Binding an acidic helical surface on a spider t-SNARE domain

An acidic helical surface poses a chemical problem: its charged groups are costly to remove from water, yet its nonpolar patches cannot be covered without approaching them. The target here, the t-SNARE coiled-coil homology domain-containing protein of Araneus ventricosus, presented such a surface, with L69, L72, V76, L80 and I87 lying among glutamates and aspartates. All structures and effects on binding were computed from a model's assessment of the interface, and none was measured.

Target sequence: MSVDETIDRNRRNRGVVTAAVTNVIKSVEAEFAKEVSDIEVLQDKLNILVKRETDLQTLDETINGQIKLVELEKEVEHELEYGDSIIRCKGKIRRFIDKQRCSNVNAAVITRQINNKKIA

Starting binder sequence: MSKLREEFVEEYEELIKELKDEASESVMYTIRQLLKHFIKLPDEFVIKFLKFAIKQLKKRRDRVDDSEDKRVYSKVIDLAEKYLEKKEKE

Predicted starting complex, target first:
Amino acid sequence: MSVDETIDRNRRNRGVVTAAVTNVIKSVEAEFAKEVSDIEVLQDKLNILVKRETDLQTLDETINGQIKLVELEKEVEHELEYGDSIIRCKGKIRRFIDKQRCSNVNAAVITRQINNKKIA
Amino acid sequence: MSKLREEFVEEYEELIKELKDEASESVMYTIRQLLKHFIKLPDEFVIKFLKFAIKQLKKRRDRVDDSEDKRVYSKVIDLAEKYLEKKEKE
């Protein structure tokens, strides 16, 4: 298999991964648009994003090692855009989960305080 | 790699260390990835890539709302523009 055929194969494989990333990001936005967002669904999507992030990093490194320097700017711009989108989406999920955990802890504390007053 | 280029890489890496807790993960990712590609370049592509990198940093600075993220981009842009000016005089 020639170098050009290997590059084309790796770019096609990356295309599959970036399409999957786009779909997961869209589904995360759809989950946030619901009246009540499901933490377990968002945790699953976060796990998928982390896996796809790793897959993209590996493919980007492989492709960057194969391409001519004249193509480098397009490849770097692509890498930055998808990497940035993944990082922002992961951050949005993590902040939501962290905020929900704080709300759950505060609710448990308030419940214990109410129960203590009822006993008194 | 030339002495001037090595000094720039060292200054850039020091700036990353100073800024790592001031900027969002997204900003730091962009800054680190640009350096990662820069250090691999043959000398004849340095000026062209540096202009591209500055353009990318400015585009992303315009897209973010956070003032600290904008400031971090601006610091990296300033360092890169100083180096570009020196390199073009060479």

The 90-residue binder met the target mainly through its second and third helices. Each design was made from the best one so far, the incumbent, and compared with it. Substituted residues always belong to the binder.

1. The first design combined Y29->F, H37->F and K48->L. Y29 and H37 had hydrogen-bonded to target E79, the tyrosine through the target's backbone, and K48 had paired with target E73. Following these substitutions, the binder was predicted to bind far less tightly. F29 still lay against target L80, G83 and I87, and F37 met N64, L72 and V76, but the polar links were gone, probably leaving target groups poorly compensated.

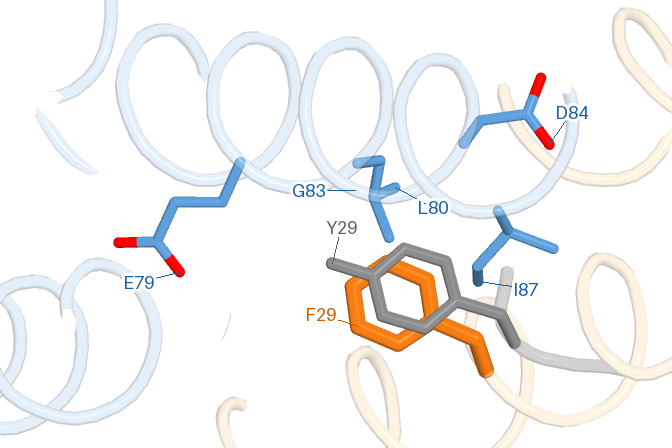
Y29->F is shown near target E79, L80, G83, D84 and I87, with the old side chain gray, the new one orange and target residues blue. In every panel, a dashed line is a polar contact in that particular model; the text counts only contacts that most of the models share.

2. Next came H37->N and Q56->T. H37 had touched target V76 and E79, and Q56 had rested on E77. The variant's predicted affinity came out behind the incumbent's. N37 hydrogen-bonded to target N64, while T56 only grazed L80. Binder Q33 also lost its bond to target E79, so weaker engagement of E77 and E79 may have contributed.

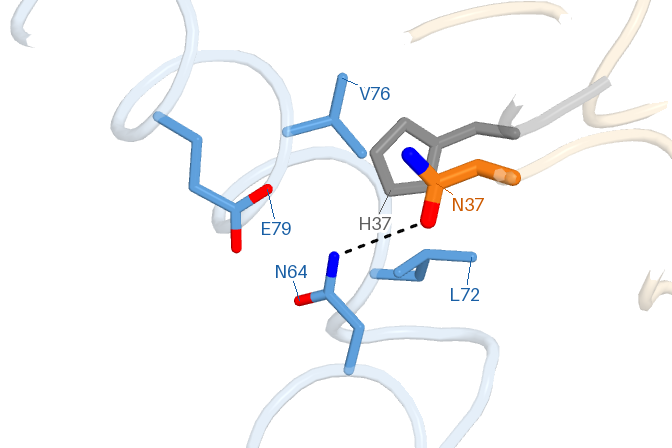
H37->N is shown with target N64, L72, V76 and E79.

3. This design carried S26->G, P42->G and R60->M. S26 had hydrogen-bonded to target D84, P42 had touched L69, and R60 had covered L80 while pairing with E81. The computed verdict was strongly destabilizing for binding. M60 kept only the L80 contact, and the glycines offered almost nothing. Lost polar links and a more flexible backbone were both plausible causes.

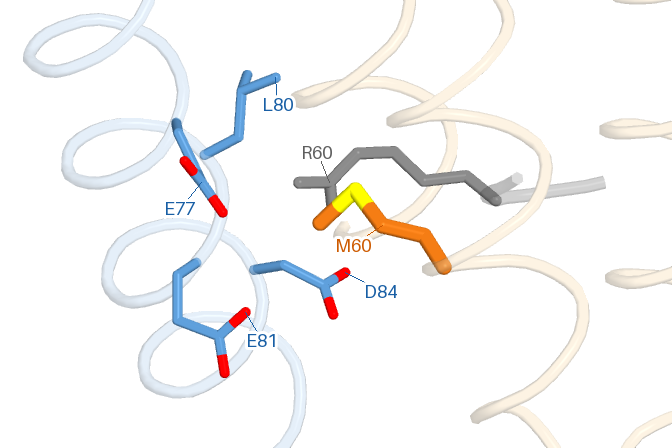
R60->M is shown with target E77, L80, E81 and D84.

4. The substitutions were F45->D, K48->Q and R60->W, all in helix 3. F45 had touched target L69, while K48 and R60 had formed salt bridges to E73 and E81. This binder was predicted to bind more tightly and became the incumbent. D45 still touched target L69, Q48 met L69 and hydrogen-bonded to E73, and W60 spread across L80, E81 and D84. Broader coverage may have outweighed the lost salt bridges, though no substitution could be credited alone.

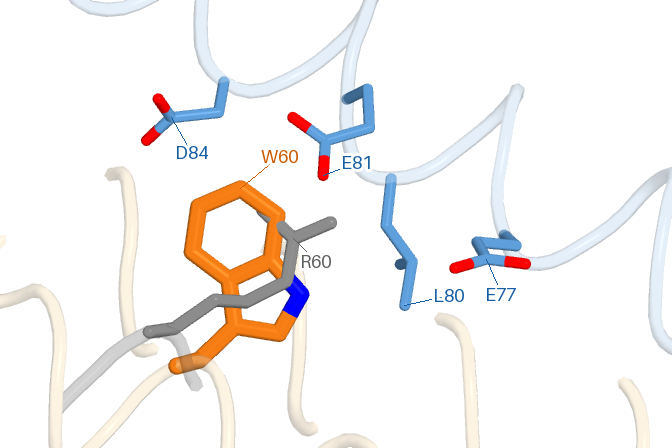
R60->W is shown with target E77, L80, E81 and D84.

5. E6->R, K40->I and L41->V were made together. E6 and K40 had lacked steady target contacts, and L41, in a loop, had brushed target L69 and L72. Predicted affinity fell far behind the incumbent's, and the binder could not be placed reliably. Such sparse contacts did not explain the loss; an effect on the binder's own fold was possible.

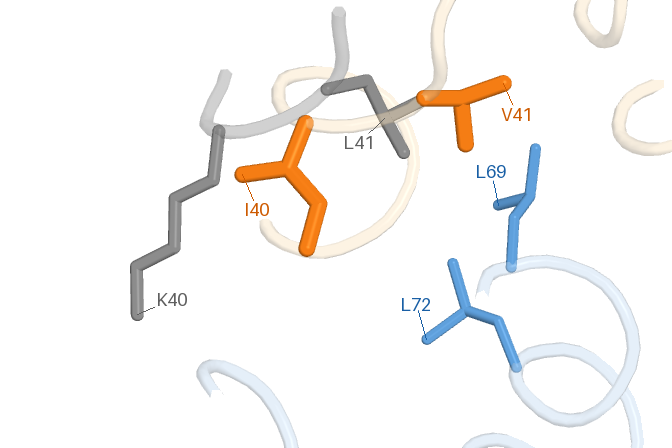
L41->V and K40->I are shown with target L69 and L72.

6. This design introduced S26->D, F49->W and F52->Y. S26 had bonded to target D84, F49 had lain on L69, and F52 on E73 and V76. The combination was modelled as strongly destabilizing for binding, with no dependable binding position. An aspartate facing target D84 could have been repelled, and the enlarged rings could have crowded the interface.

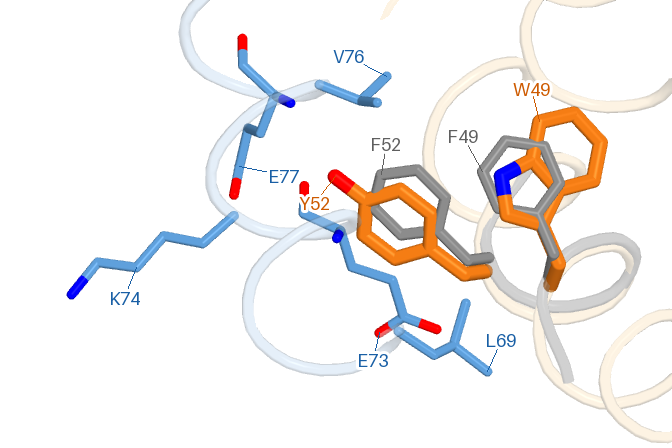
F52->Y and F49->W are overlaid on the earlier design's pose, with target L69, E73, K74, V76 and E77.

7. K17->E was paired with H37->N. K17 had made no lasting target contact, whereas H37 had touched target N64 and V76 and bonded to E79. Tighter binding was predicted, and both substitutions were carried forward. N37 hydrogen-bonded to target N64 and kept V76, binder F49 regained target L72, and E17 stayed clear of the interface. Asparagine had given the same bond in design 2, so the opposite outcome presumably reflected its companion substitution or the changed background.

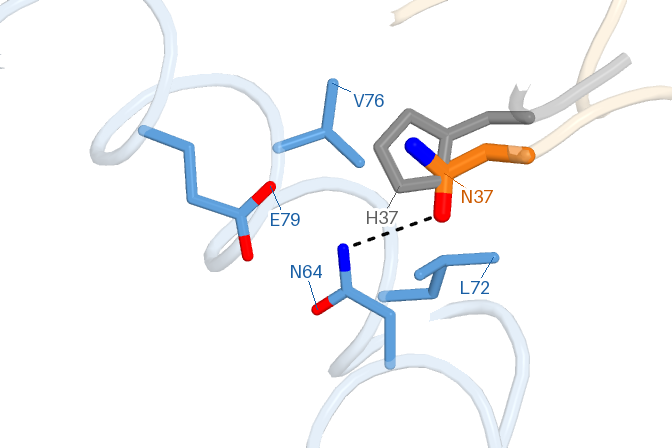
H37->N is shown with target N64, L72, V76 and E79.

8. The next set was E25->Q, F52->L and R63->K. E25 had touched target I87 and paired with K90, despite lying near the like-charged E53. F52 had spanned target E73, V76 and E77, and R63 had paired with E81. Predicted affinity came out far behind, and the binder's placement was uncertain. These seemingly mild changes removed a charge, an aromatic ring and a guanidinium group, any of which might have mattered.

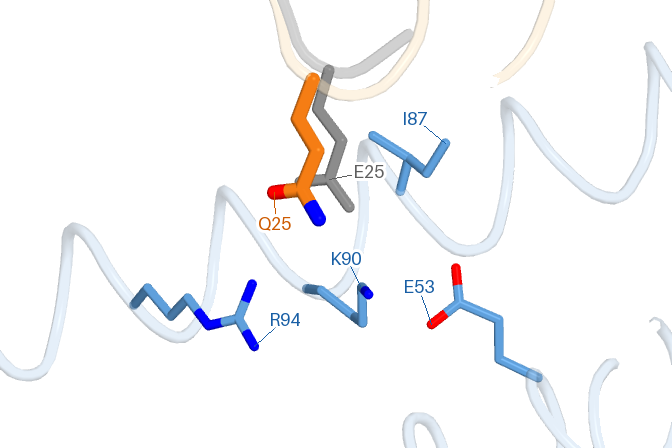
E25->Q is overlaid on the earlier design's pose, with target E53, I87, K90 and R94.

9. Here E25->A accompanied K36->F and F52->Y. E25 and K36 had formed salt bridges with target K90 and E61, and F52 had covered the V76 region. The computed verdict was strongly destabilizing, without a trustworthy arrangement of the complex. Neither alanine nor phenylalanine could sustain a salt bridge, and the added hydroxyl at position 52 may have fitted poorly.

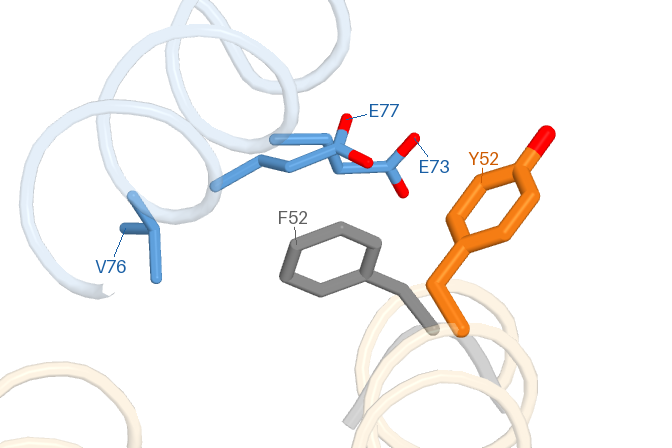
F52->Y is overlaid on the earlier design's pose, with target E73, V76 and E77.

10. Y29->F, L41->V and F52->Y altered, respectively, the hydrogen bond to target E79's backbone, a light touch on L69 and L72, and the ring over V76. The binder was expected to bind far less tightly, and its position was unresolved. Each substitution had appeared in an earlier losing design, so the cause could not be separated, although F29 again lacked the hydroxyl needed for the backbone bond.

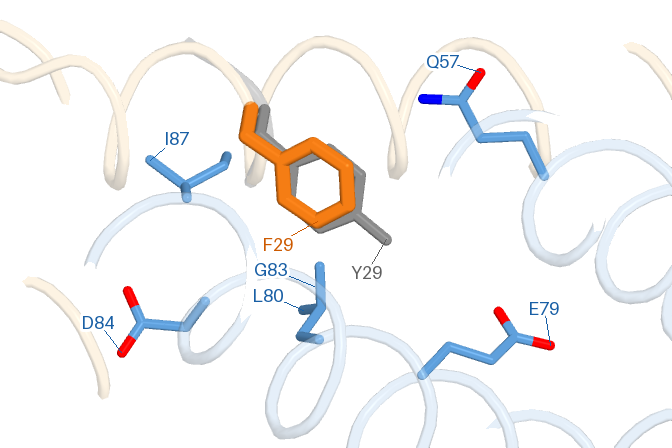
Y29->F is shown with target Q57, E79, L80, G83, D84 and I87.

11. This design combined Q33->V and K89->A. Q33 had rested on target L80, while K89, in helix 4, had no steady partner on the target. Its predicted affinity trailed the incumbent's. V33 touched target E79 and L80, binder K36 gained a salt bridge to E79, and A89 made no steady contact. The contacts did not account for the decline; valine's low helix propensity was one possibility.

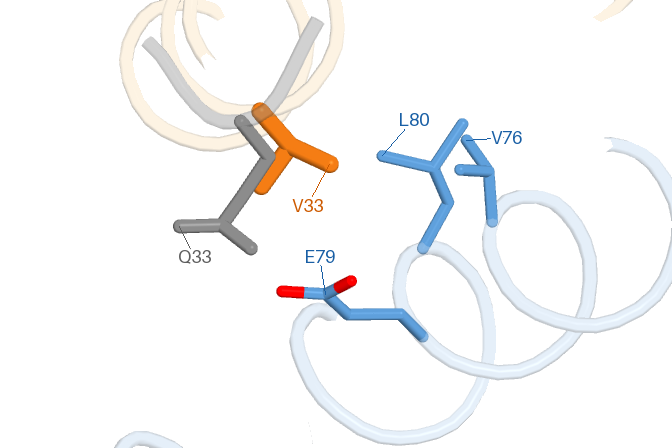
Q33->V is shown with target V76, E79 and L80.

12. F52->R and W60->F changed the rings lying over target E73, V76 and E77 and over L80, E81 and D84, respectively. The pair was computed to be strongly destabilizing for binding, and no reliable complex emerged. Arginine might have complemented the glutamates, but probably covered target V76 poorly, while phenylalanine offered less surface than tryptophan.

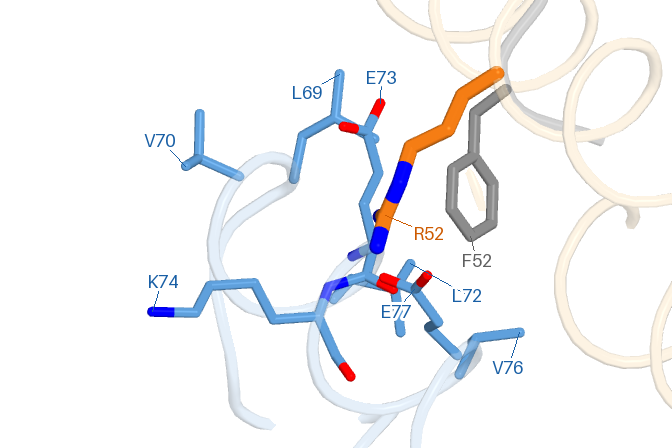
F52->R is overlaid on the earlier design's pose, with target L69, V70, L72, E73, K74, V76 and E77.

13. Q33->F came with K40->I, both in helix 2. Q33 had touched target L80, and K40 had skimmed E61. Following these substitutions, the binder was predicted to bind more tightly and became the incumbent. F33 reached target D60, V76, E79 and L80, and binder L34 regained L80, while I40 only brushed N64 and G65. The ring plausibly filled space that glutamine and valine could not, though its effect was not isolated.

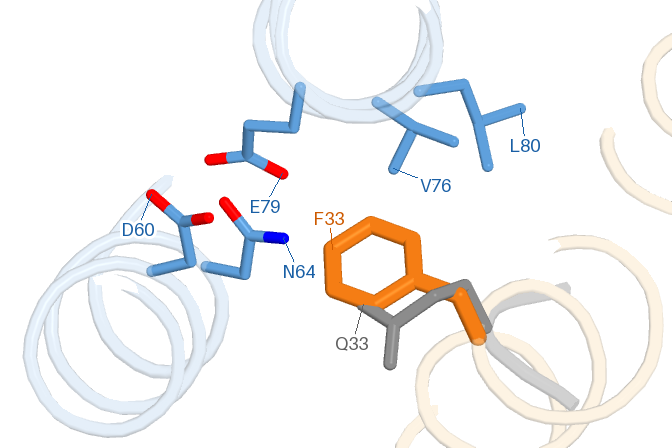
Q33->F is shown with target D60, N64, V76, E79 and L80.

14. The substitutions were L41->G, Q48->D and R63->A. L41 had grazed target L69 and L72, Q48 had touched L69 and bonded to E73, and R63 had paired with E81. Predicted affinity came out far behind, with no secure placement. Aspartate likely repelled target E73, alanine could not form the salt bridge, and glycine may have loosened the loop.

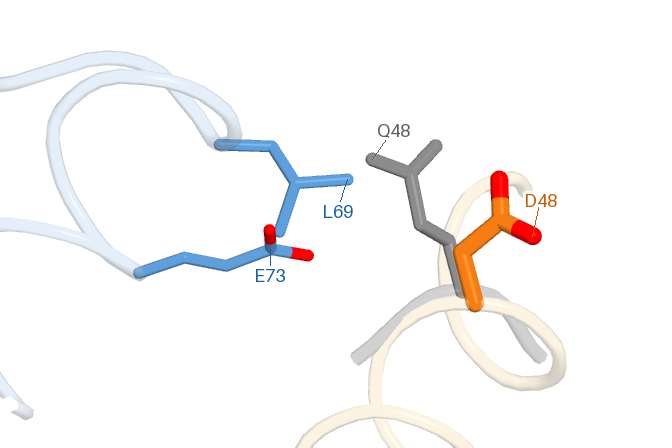
Q48->D is overlaid on the earlier design's pose, with target L69 and E73.

15. E25->K, F33->N and F52->N were tested together. E25 had paired with target K90 and R94, and both phenylalanines had contacted V76. The modelled verdict was strongly destabilizing, and the binding geometry was uncertain. Lysine would have faced like charges, while small polar amides probably left the nonpolar patch uncovered.

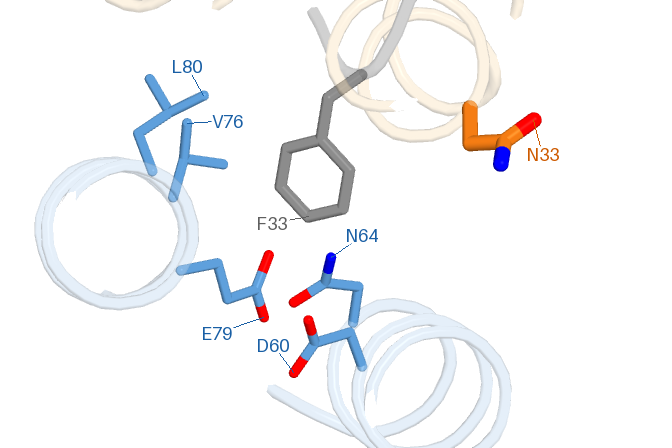
F33->N is shown with target D60, N64, V76, E79 and L80.

16. This design paired I40->V with F52->H. I40 had only brushed target N64 and G65, whereas F52 had lain across E73, V76 and E77. Far weaker binding was predicted, with no well-defined pose. Since position 40 contributed little contact, the smaller, more polar ring at position 52 was the likelier cause.

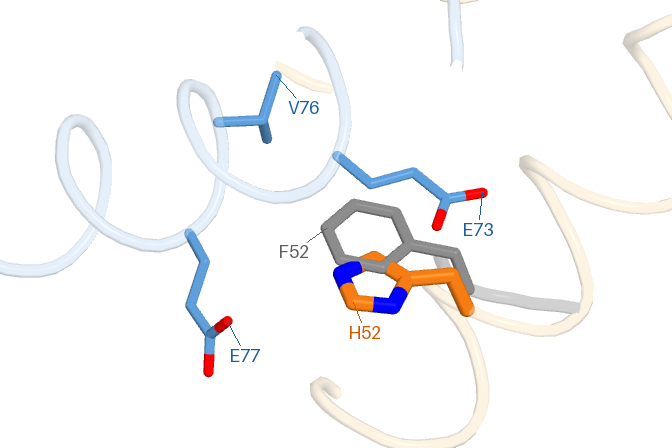
F52->H is overlaid on the earlier design's pose, with target E73, V76 and E77.

17. F52->S and W60->K replaced the aromatic residues over target V76 and L80, respectively. Set against the incumbent, predicted affinity came out far behind. S52 touched only target E73, while K60 kept L80 and paired with D84. Binder Y29, N37 and F49 also lost contacts, suggesting that the new salt bridge could not make up for a generally looser fit.

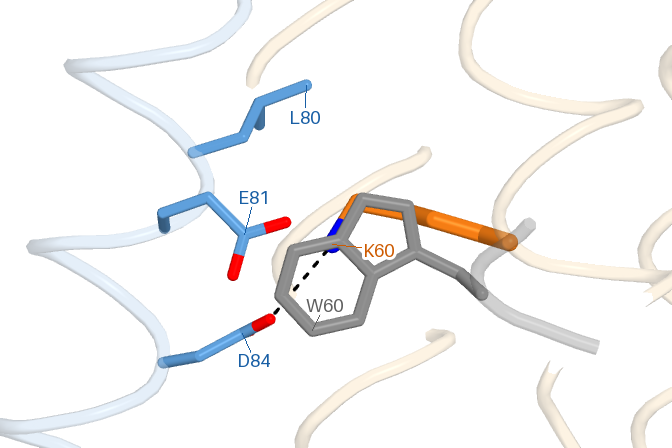
W60->K is shown with target L80, E81 and D84.

Design 13 was the best overall, carrying K17->E, Q33->F, H37->N, K40->I, F45->D, K48->Q and R60->W. Its interface was modelled with confidence, and its predicted binding far surpassed that of the starting design.

Final binder sequence: MSKLREEFVEEYEELIEELKDEASESVMYTIRFLLKNFIILPDEDVIQFLKFAIKQLKKWRDRVDDSEDKRVYSKVIDLAEKYLEKKEKE

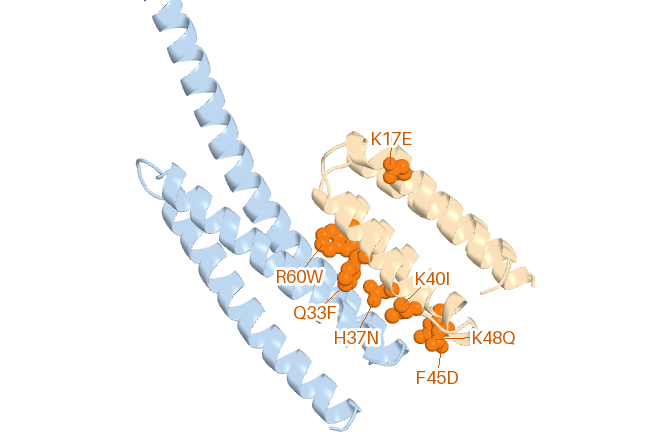
The whole final complex is shown with the target pale blue, the binder pale orange and the side chains that differ from the start as orange spheres.

The predictions favored an aromatic core on the binder: Y29, F33, F49, F52 and W60 covering the target's nonpolar stripe from L69 to I87. Every design that replaced F52, even with tyrosine, fared far worse, although F52 was never changed alone. Around this core they favored hydrogen-bonding side chains, with binder S26 facing target D84, Y29 the backbone of E79, N37 facing N64 and Q48 facing E73. At the edges, the favored design kept basic K36, K59 and R63 against target E61, E77 and E81, and acidic E25 against K90 and R94.

The changes to avoid, as judged from these combined substitutions, were shrinking the core rings, removing the Y29 hydroxyl, shortening loop residue L41, and placing acids at binder positions 26 or 48 or a base at 25. Despite the target's acidity, the predictions favored close coverage with well-placed polar partners over added positive charge.